The target is a YhcH/YjgK/YiaL family protein from Actinomycetes.

Target sequence: MIIDTLDHRSRYADIPGLAEILDTIMGLGTDVEPGTIELAEEIGAVNIFSYDAADPEVKTQFEAHRRFADVHVVLEGEETIKLAALDALTPATEFDEETDFGLHKGPTTVTVNLQPGWFVVAFPNDAHLPGVWTDGPSRVLKAVGKLRVA

Starting binder sequence: QKTRKEKEKELSEQLAKSLEEAEKVVEALLKAGDKEAAEKYFLAFANDFHDILAKYQNAGFDASEFQQKAQELKNEIKSQ

The two are predicted to dock like this:
């Protein structure tokens, strides 16, 4: 996993497609509409959402992906993203190849308060539980890059 | 292989069905005056609902309307 500030993104220039994902996200204003920005096929896409962060007592399962790494950036507001090593968790669902998605349950290992100016990269072995609130209900404008890795 | 449109339709139908069932159950419990049961039911519903939402959002689909409807249901319980 990577946890760093957007100002330090040049540290990761050797990861194919990550700079393109991050530069696309950094070009977004807080007035951006929800939707998907498609990039080159070998790179991936940027998904844009607006939502109220969920109660951490209610949203409890970790997601993982096999073909894409997730790039999480909060454009406005804040949220908590929890992470764990995938092999430390128990599958809650069978993996869905069509959506590149599986859910997992188990203990949190890493907790990040994700605020504007930061980014998190979750590779396929980095199970993650994004979009939960830090200090009570909060509205979030979120960009999630889908970076192809397989 | 399902198209993006077919995947969106399947997941949105699961979300809509889950919400419809929750709205009916919560309405019945509130009419019976059982706010505590409505709160317990909503917690279980919301847990399962967020699992479907996570899959929907991962596919790049906008979940805003579904999230708003779930929040309105929570607010209805609180207002009782």
């Amino acid at each position: 996993m990577i946890i760093d500030t957007l100002d330090h993104r040049s540290r990761y220039a050797d990861i194919p497609g990550l700079a393109e994902i991050l530069d696309t996200i950094m070009g977004l204003g807080t007035d951006v509409e929800p939707g998907t920005i498609e990039l080159a096929e070998e790179i991936g896409a940027v998904n844009i959402f607006s939502y109220d962060a969920a109660d951490p007592e209610v949203k409890t399962q970790f997601e993982a992906h096999r073909r894409f790494a997730d790039v999480h950036v909060v454009l406005e507001g804040e949220e908590t993203i929890k992470l764990a090593a995938l092999d430390a968790l128990t599958p809650a669902t069978e993996f869905d190849e069509e959506t590149d998605f599986g859910l997992h349950k188990g203990p949190t290992t890493v907790t990040v308060n994700l605020q504007p100016g930061w980014f998190v990269v979750a590779f396929p072995n980095d199970a993650h539980l994004p979009g939960v609130w830090t200090d009570g209900p909060s509205r979030v404008l979120k960009a999630v890059g889908k970076l192809r890795v397989a | 292989q399902k198209t993006r449109k077919e995947k969106e339709k399947e997941l949105s139908e699961q979300l809509a069905k889950s919400l419809e069932e929750a709205e009916k159950v919560v309405e019945a419990l509130l009419k019976a005056g059982d706010k505590e049961a409505a709160e317990k039911y909503f917690l279980a519903f919301a847990n399962d609902f967020h699992d479907i939402l996570a899959k929907y959002q991962n596919a790049g689909f906008d979940a805003s309307e579904f999230q708003q409807k779930a929040q309105e249901l929570k607010n209805e319980i609180k207002s009782q």

All structures and binding changes here are computed by a model that evaluates predicted interfaces; none is measured.

The first mutant, N47S + Q57M, scores far below the starting design, our initial baseline. In that baseline, binder Asn47 hydrogen-bonds to target Thr60 and the Val58 backbone, while binder Gln57 rests against target Phe49. The mutant cannot be placed reliably, and either substitution could be responsible.

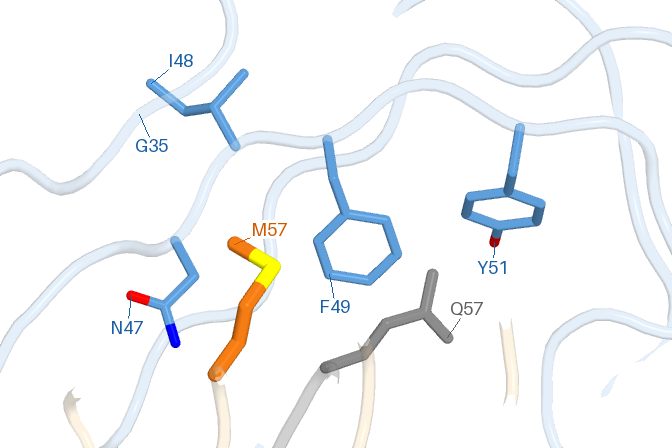
Q57M near target Phe49 and Tyr51, with the old side chain gray, the new one orange and target residues blue. These views use one predicted model apiece and draw its polar contacts as dashes; the description keeps to bonds found in a majority of the models.

With K2V + K7I + Q67K, predicted affinity falls sharply and the binding mode becomes uncertain. Both original lysines touch target Glu98, and binder Gln67 lies against target Tyr51. Removing positive charge beside a glutamate may contribute.

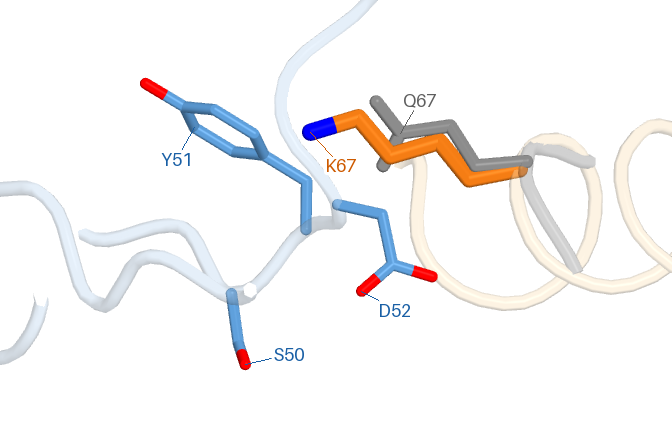
Q67K laid onto the baseline pose, beside target Ser50, Tyr51 and Asp52.

Q57M + N58D greatly reduces predicted binding, leaving no dependable complex. Binder Asn58 hydrogen-bonds to target His65, Lys146 and the Thr99 backbone. Aspartate cannot donate a hydrogen bond as the amide does, a plausible cost, though Q57M confounds the comparison.

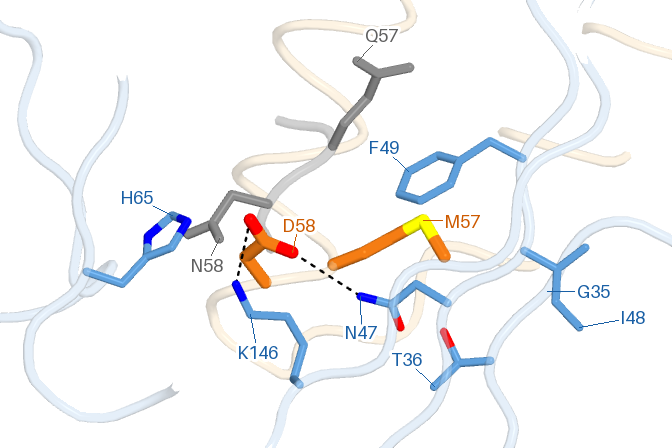
N58D and Q57M among target Phe49, His65 and Lys146.

Q71L scores below the baseline. Neither side chain makes lasting contact with the target, yet hydrogen bonds from binder Asn47 to the target's Val58 backbone and from the binder's Gly60 backbone to target Thr36 disappear. The effect seems indirect.

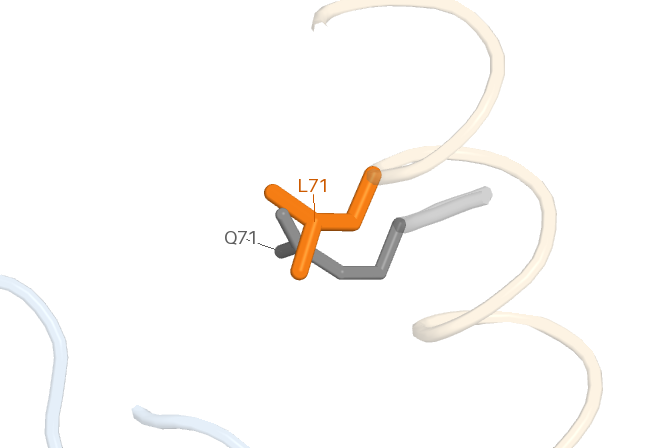
Q71L, with no target residue near enough to draw.

Predicted affinity falls steeply for K2H + K55Y + G60K, which has no well-defined placement. Tyrosine cannot reproduce the salt bridge from binder Lys55 to target Asp96, and replacing Gly60 may strain the binder loop that reaches target Thr36. Neither explanation is tested separately.

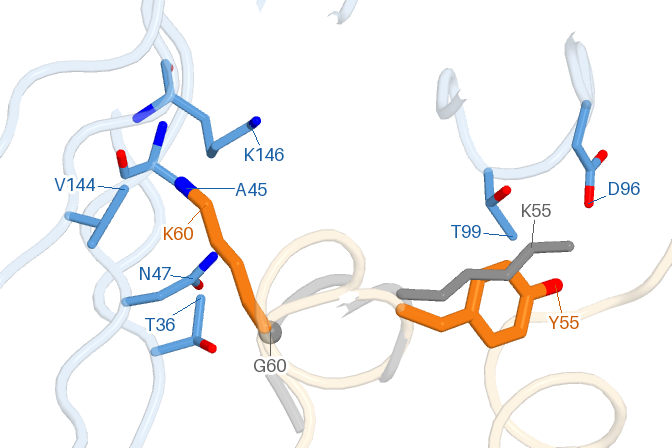
K55Y and G60K overlaid on the baseline pose, near target Asp96, Thr99 and Thr36.

D51E + K55Q + F61M also lands far below the baseline, without a convincing complex. Binder Asp51 hydrogen-bonds to target Gln61 and touches Leu103, an arrangement that glutamate might overreach. The charge facing target Asp96 is again removed, and binder Phe61 changes too, so the cause is unresolved.

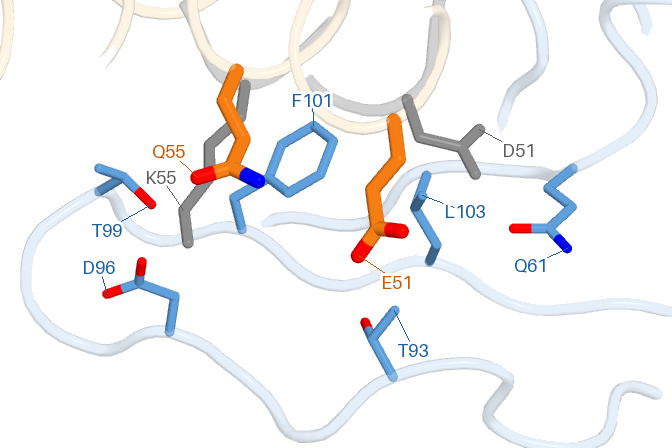
K55Q and D51E near target Asp96, Phe101, Gln61 and Leu103.

F61V alone is enough to reduce predicted binding severely and leave the docking uncertain. Binder Phe61 only grazes target Phe49, so direct contact explains little. The ring may instead support the binder's own loop between helices 2 and 3.

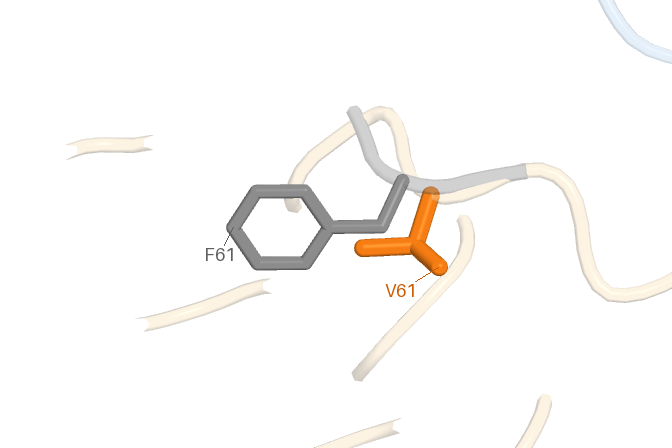
F61V, with no target residue within drawing range.

For Q67T + K74Q, predicted affinity rises. Binder Thr67 keeps the contact with target Tyr51 and adds hydrogen bonds to the side chain and backbone of Asp52, which its short, hydroxyl-bearing side chain seems well placed to reach. Binder Gln74 hydrogen-bonds to target Asp55, where lysine had no stable partner.

Elsewhere, binder Arg4 engages target Thr36 and binder Asp62 meets target Phe49 and the Ser50 backbone, while contacts from binder Lys2, Asn47 and Gly60 are lost. The credit cannot be divided, and both substitutions enter the baseline.

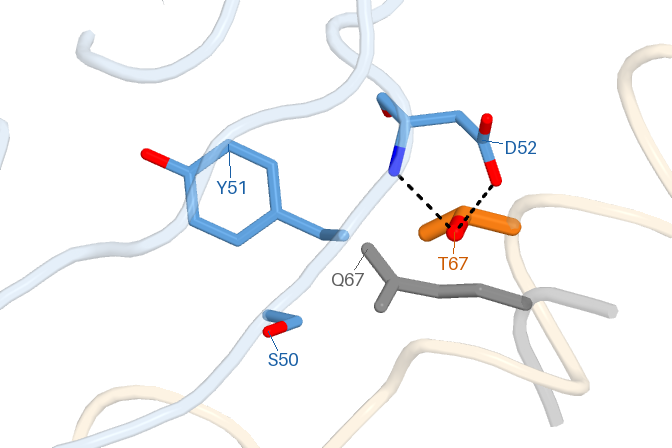
Q67T beside target Ser50, Tyr51 and Asp52.

A46L + A54K + F61W scores far below this new baseline and yields no trustworthy arrangement. Binder Ala46 sits against target Val58, and binder Ala54 against target Phe101. All the replacements are larger, so crowding is a reasonable guess.

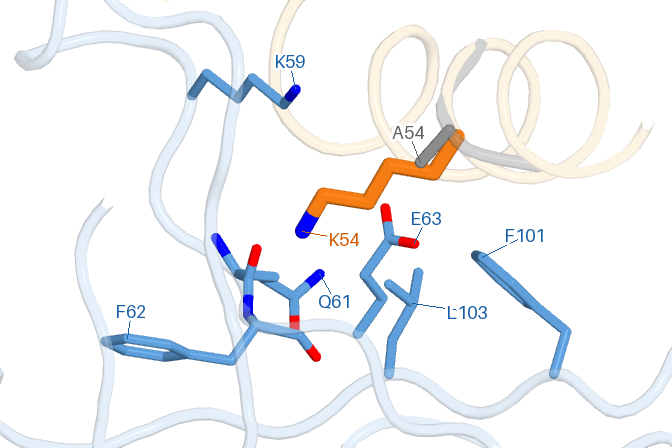
A54K placed on the baseline pose, near target Glu63, Phe101 and Leu103.

Predicted binding is much reduced in R4L + Q57W + Q74N. Binder Trp57 reaches beyond target Phe49 to Tyr51, His72 and Pro130, but the binder shifts, giving up contacts with target Val58 and the hydrogen bond from its Asp51 to target Gln61. Leu4 loses target Thr36, and Asn74 bonds to target Glu57 instead of Asp55. The indole's extra contacts apparently do not offset these losses.

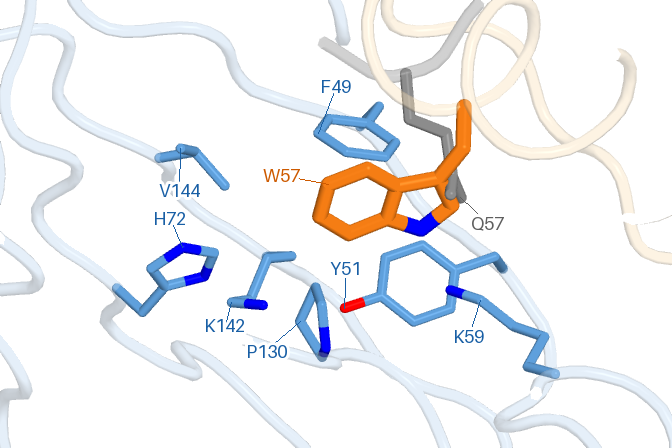
Q57W among target Phe49, Tyr51, His72 and Pro130.

D62Q sends predicted affinity far down, and no clear binding mode survives. Binder Asp62 lies against target Pro34 and Phe49 and hydrogen-bonds to the Ser50 backbone. Glutamine is longer and neutral, suggesting that this loop position depends on aspartate's short reach, its charge or both.

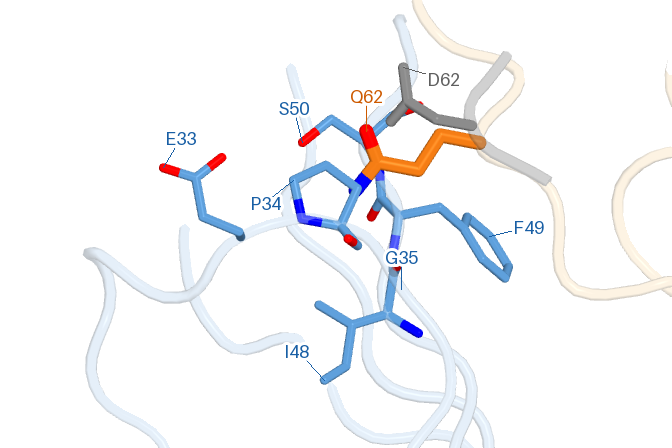
D62Q superimposed on the baseline pose, beside target Pro34, Phe49 and Ser50.

N58H scores above the baseline. Binder His58 preserves asparagine's packing against target His65 and Phe101 and its hydrogen bonds to Lys146 and the Thr99 backbone. It also packs against Lys146 and bonds to the Asp100 backbone. The imidazole probably fills the site better while still offering both donor and acceptor atoms, and it is carried forward.

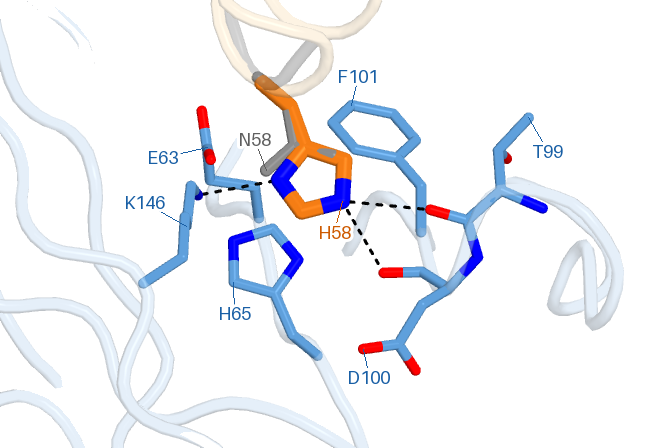
N58H surrounded by target His65, Thr99, Asp100, Phe101 and Lys146.

Following it with H58V greatly reduces predicted binding. The binder adopts a different orientation, with its Val58 against target Phe68 and Thr99. Valine has no polar side-chain atoms, so this site seems to need hydrogen bonding as well as packing.

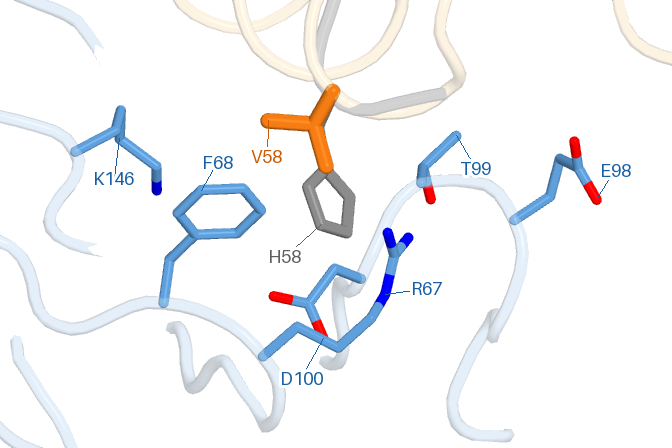
H58V near target Phe68, Thr99 and Lys146, with the previous binder laid onto the new pose.

H50S + N75F comes out far below the baseline. Binder His50 spans target Ala54, Val58 and Lys59, whereas serine reaches only Lys59, and Phe75 finds no consistent partner. Binder Leu43 also leaves target Val58, and binder Gln71 leaves target Pro137. Lost bulk at position 50 is a plausible cause, though not isolated.

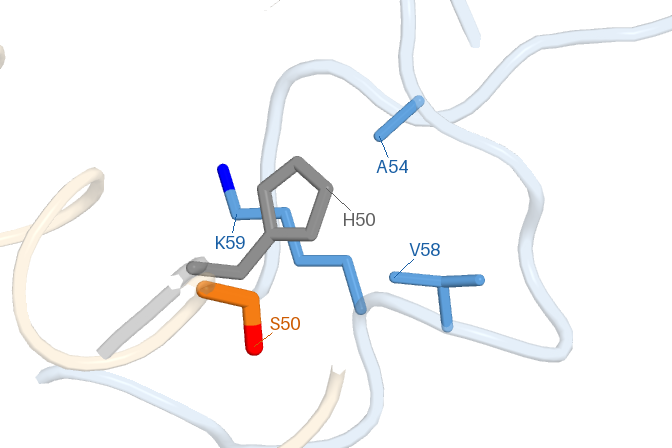
H50S facing target Ala54, Val58 and Lys59.

With D62W + Q74I, predicted affinity falls a long way. Binder Trp62 retains only target Pro34, and Ile74 cannot hydrogen-bond to target Asp55. The backbone pairing of binder Ser64 with target Ser50 goes too, as does some packing on target Val58. Binder His58 gains contacts, but they apparently cannot compensate.

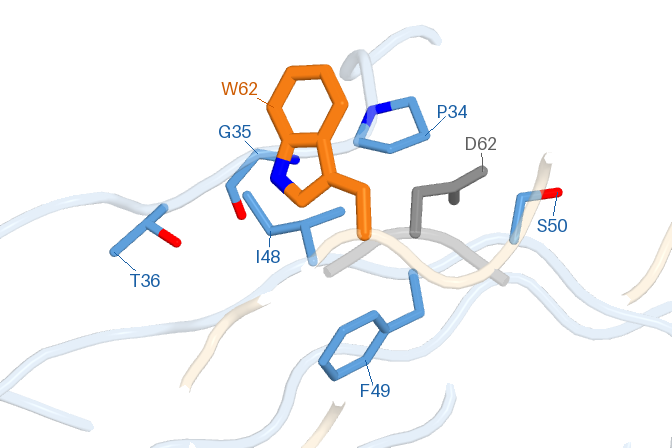
D62W near target Pro34, Phe49 and Ser50.

Predicted binding is heavily reduced by N47F + A59S, with no reliable docking. In this baseline, binder Asn47 merely brushes target Val58 and Thr60, and binder Ala59 scarcely meets target Asn47. Such faint contacts do not explain the result.

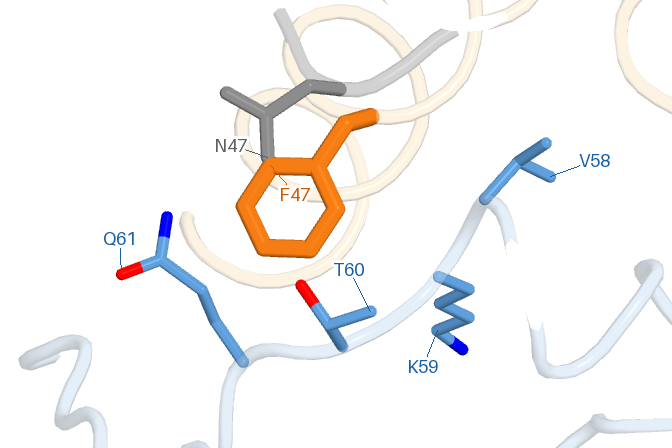
N47F set on the baseline pose, near target Val58, Lys59 and Thr60.

H50Y + Q57P + Q74K scores far below the baseline, and its placement is unresolved. The substitutions affect residues touching the target's Ala54–Lys59 loop, Phe49 and Asp55, respectively. Proline is a natural suspect because it lacks the backbone NH that helps hold binder helix 2 together.

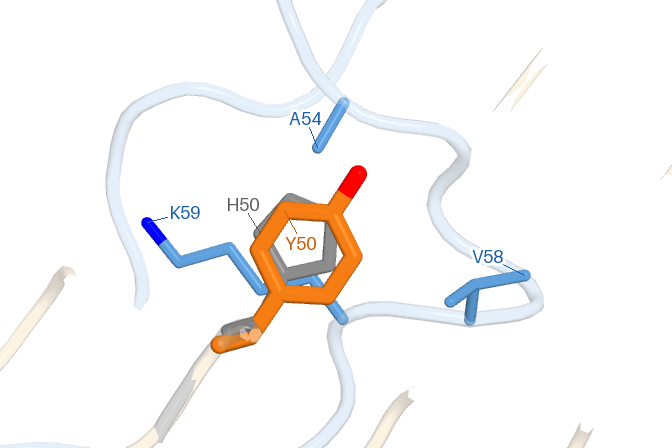
H50Y near target Ala54, Val58 and Lys59.

L43K + H50Y + N75Q improves predicted binding and becomes the baseline. Binder Tyr50 covers target Ala54, Val58 and Lys59 as histidine did, so tyrosine alone is unlikely to explain the previous mutant's fall. Lys43 trades leucine's packing on target Val58 for a glancing approach to Glu57 and Val58. Gln75 just reaches target Trp133 and Pro137, and binder Gln74 now also packs against target Asp55. These modest changes single out no one substitution.

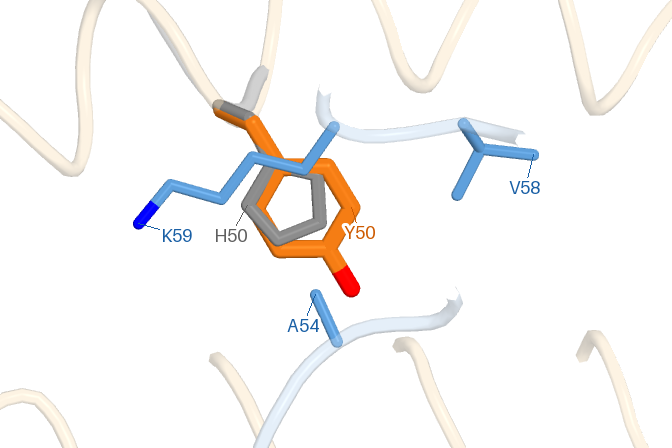
H50Y alongside target Ala54, Val58 and Lys59.

This mutant is the best design overall, carrying L43K + H50Y + N58H + Q67T + K74Q + N75Q. It scores far above the starting design, and its interface is predicted with confidence.

Final binder sequence: QKTRKEKEKELSEQLAKSLEEAEKVVEALLKAGDKEAAEKYFKAFANDFYDILAKYQHAGFDASEFTQKAQELQQEIKSQ

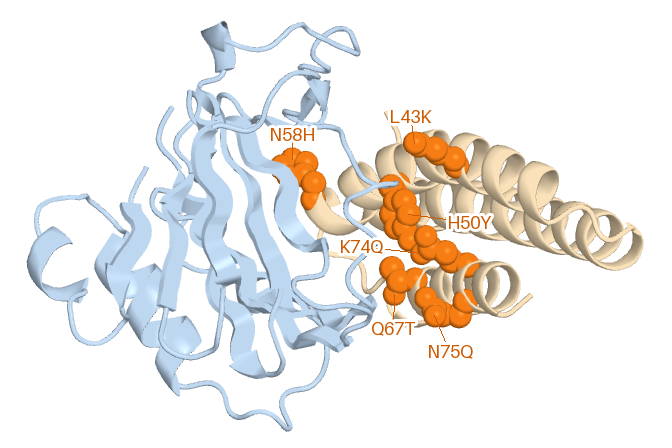
The final complex, with the target pale blue, the binder pale orange and side chains differing from the start as orange spheres.

The predictions favor a binder whose helix 2 combines close packing with well-placed polar groups. The clearest preference is at binder position 58, where histidine both packs and hydrogen-bonds among target His65, Thr99, Asp100, Phe101 and Lys146. An aromatic ring at 50 suits the target's Ala54–Lys59 loop. Less directly supported are alanines at 46 and 54 against target Val58 and Phe101, and binder Asp51, Lys55 and Gln57 facing target Gln61, Asp96 and Phe49, respectively.

The following binder loop is best left with Phe61 and Asp62, and Ser64 pairs with the target's Ser50 backbone. Along helix 3, the favored side chains are polar: Thr67 and Gln71 at target Asp52, and Gln74 and Lys78 at target Asp55. On helix 1, Arg4 and Lys7 meet target Thr36 and Glu98.

The predictions argue against valine at binder position 58 or 61, a longer neutral residue at 62, and leucine at 71. Proline within helix 2, added bulk at the alanines and loss of the charge at 55 also look unfavorable, although each appears only alongside other substitutions.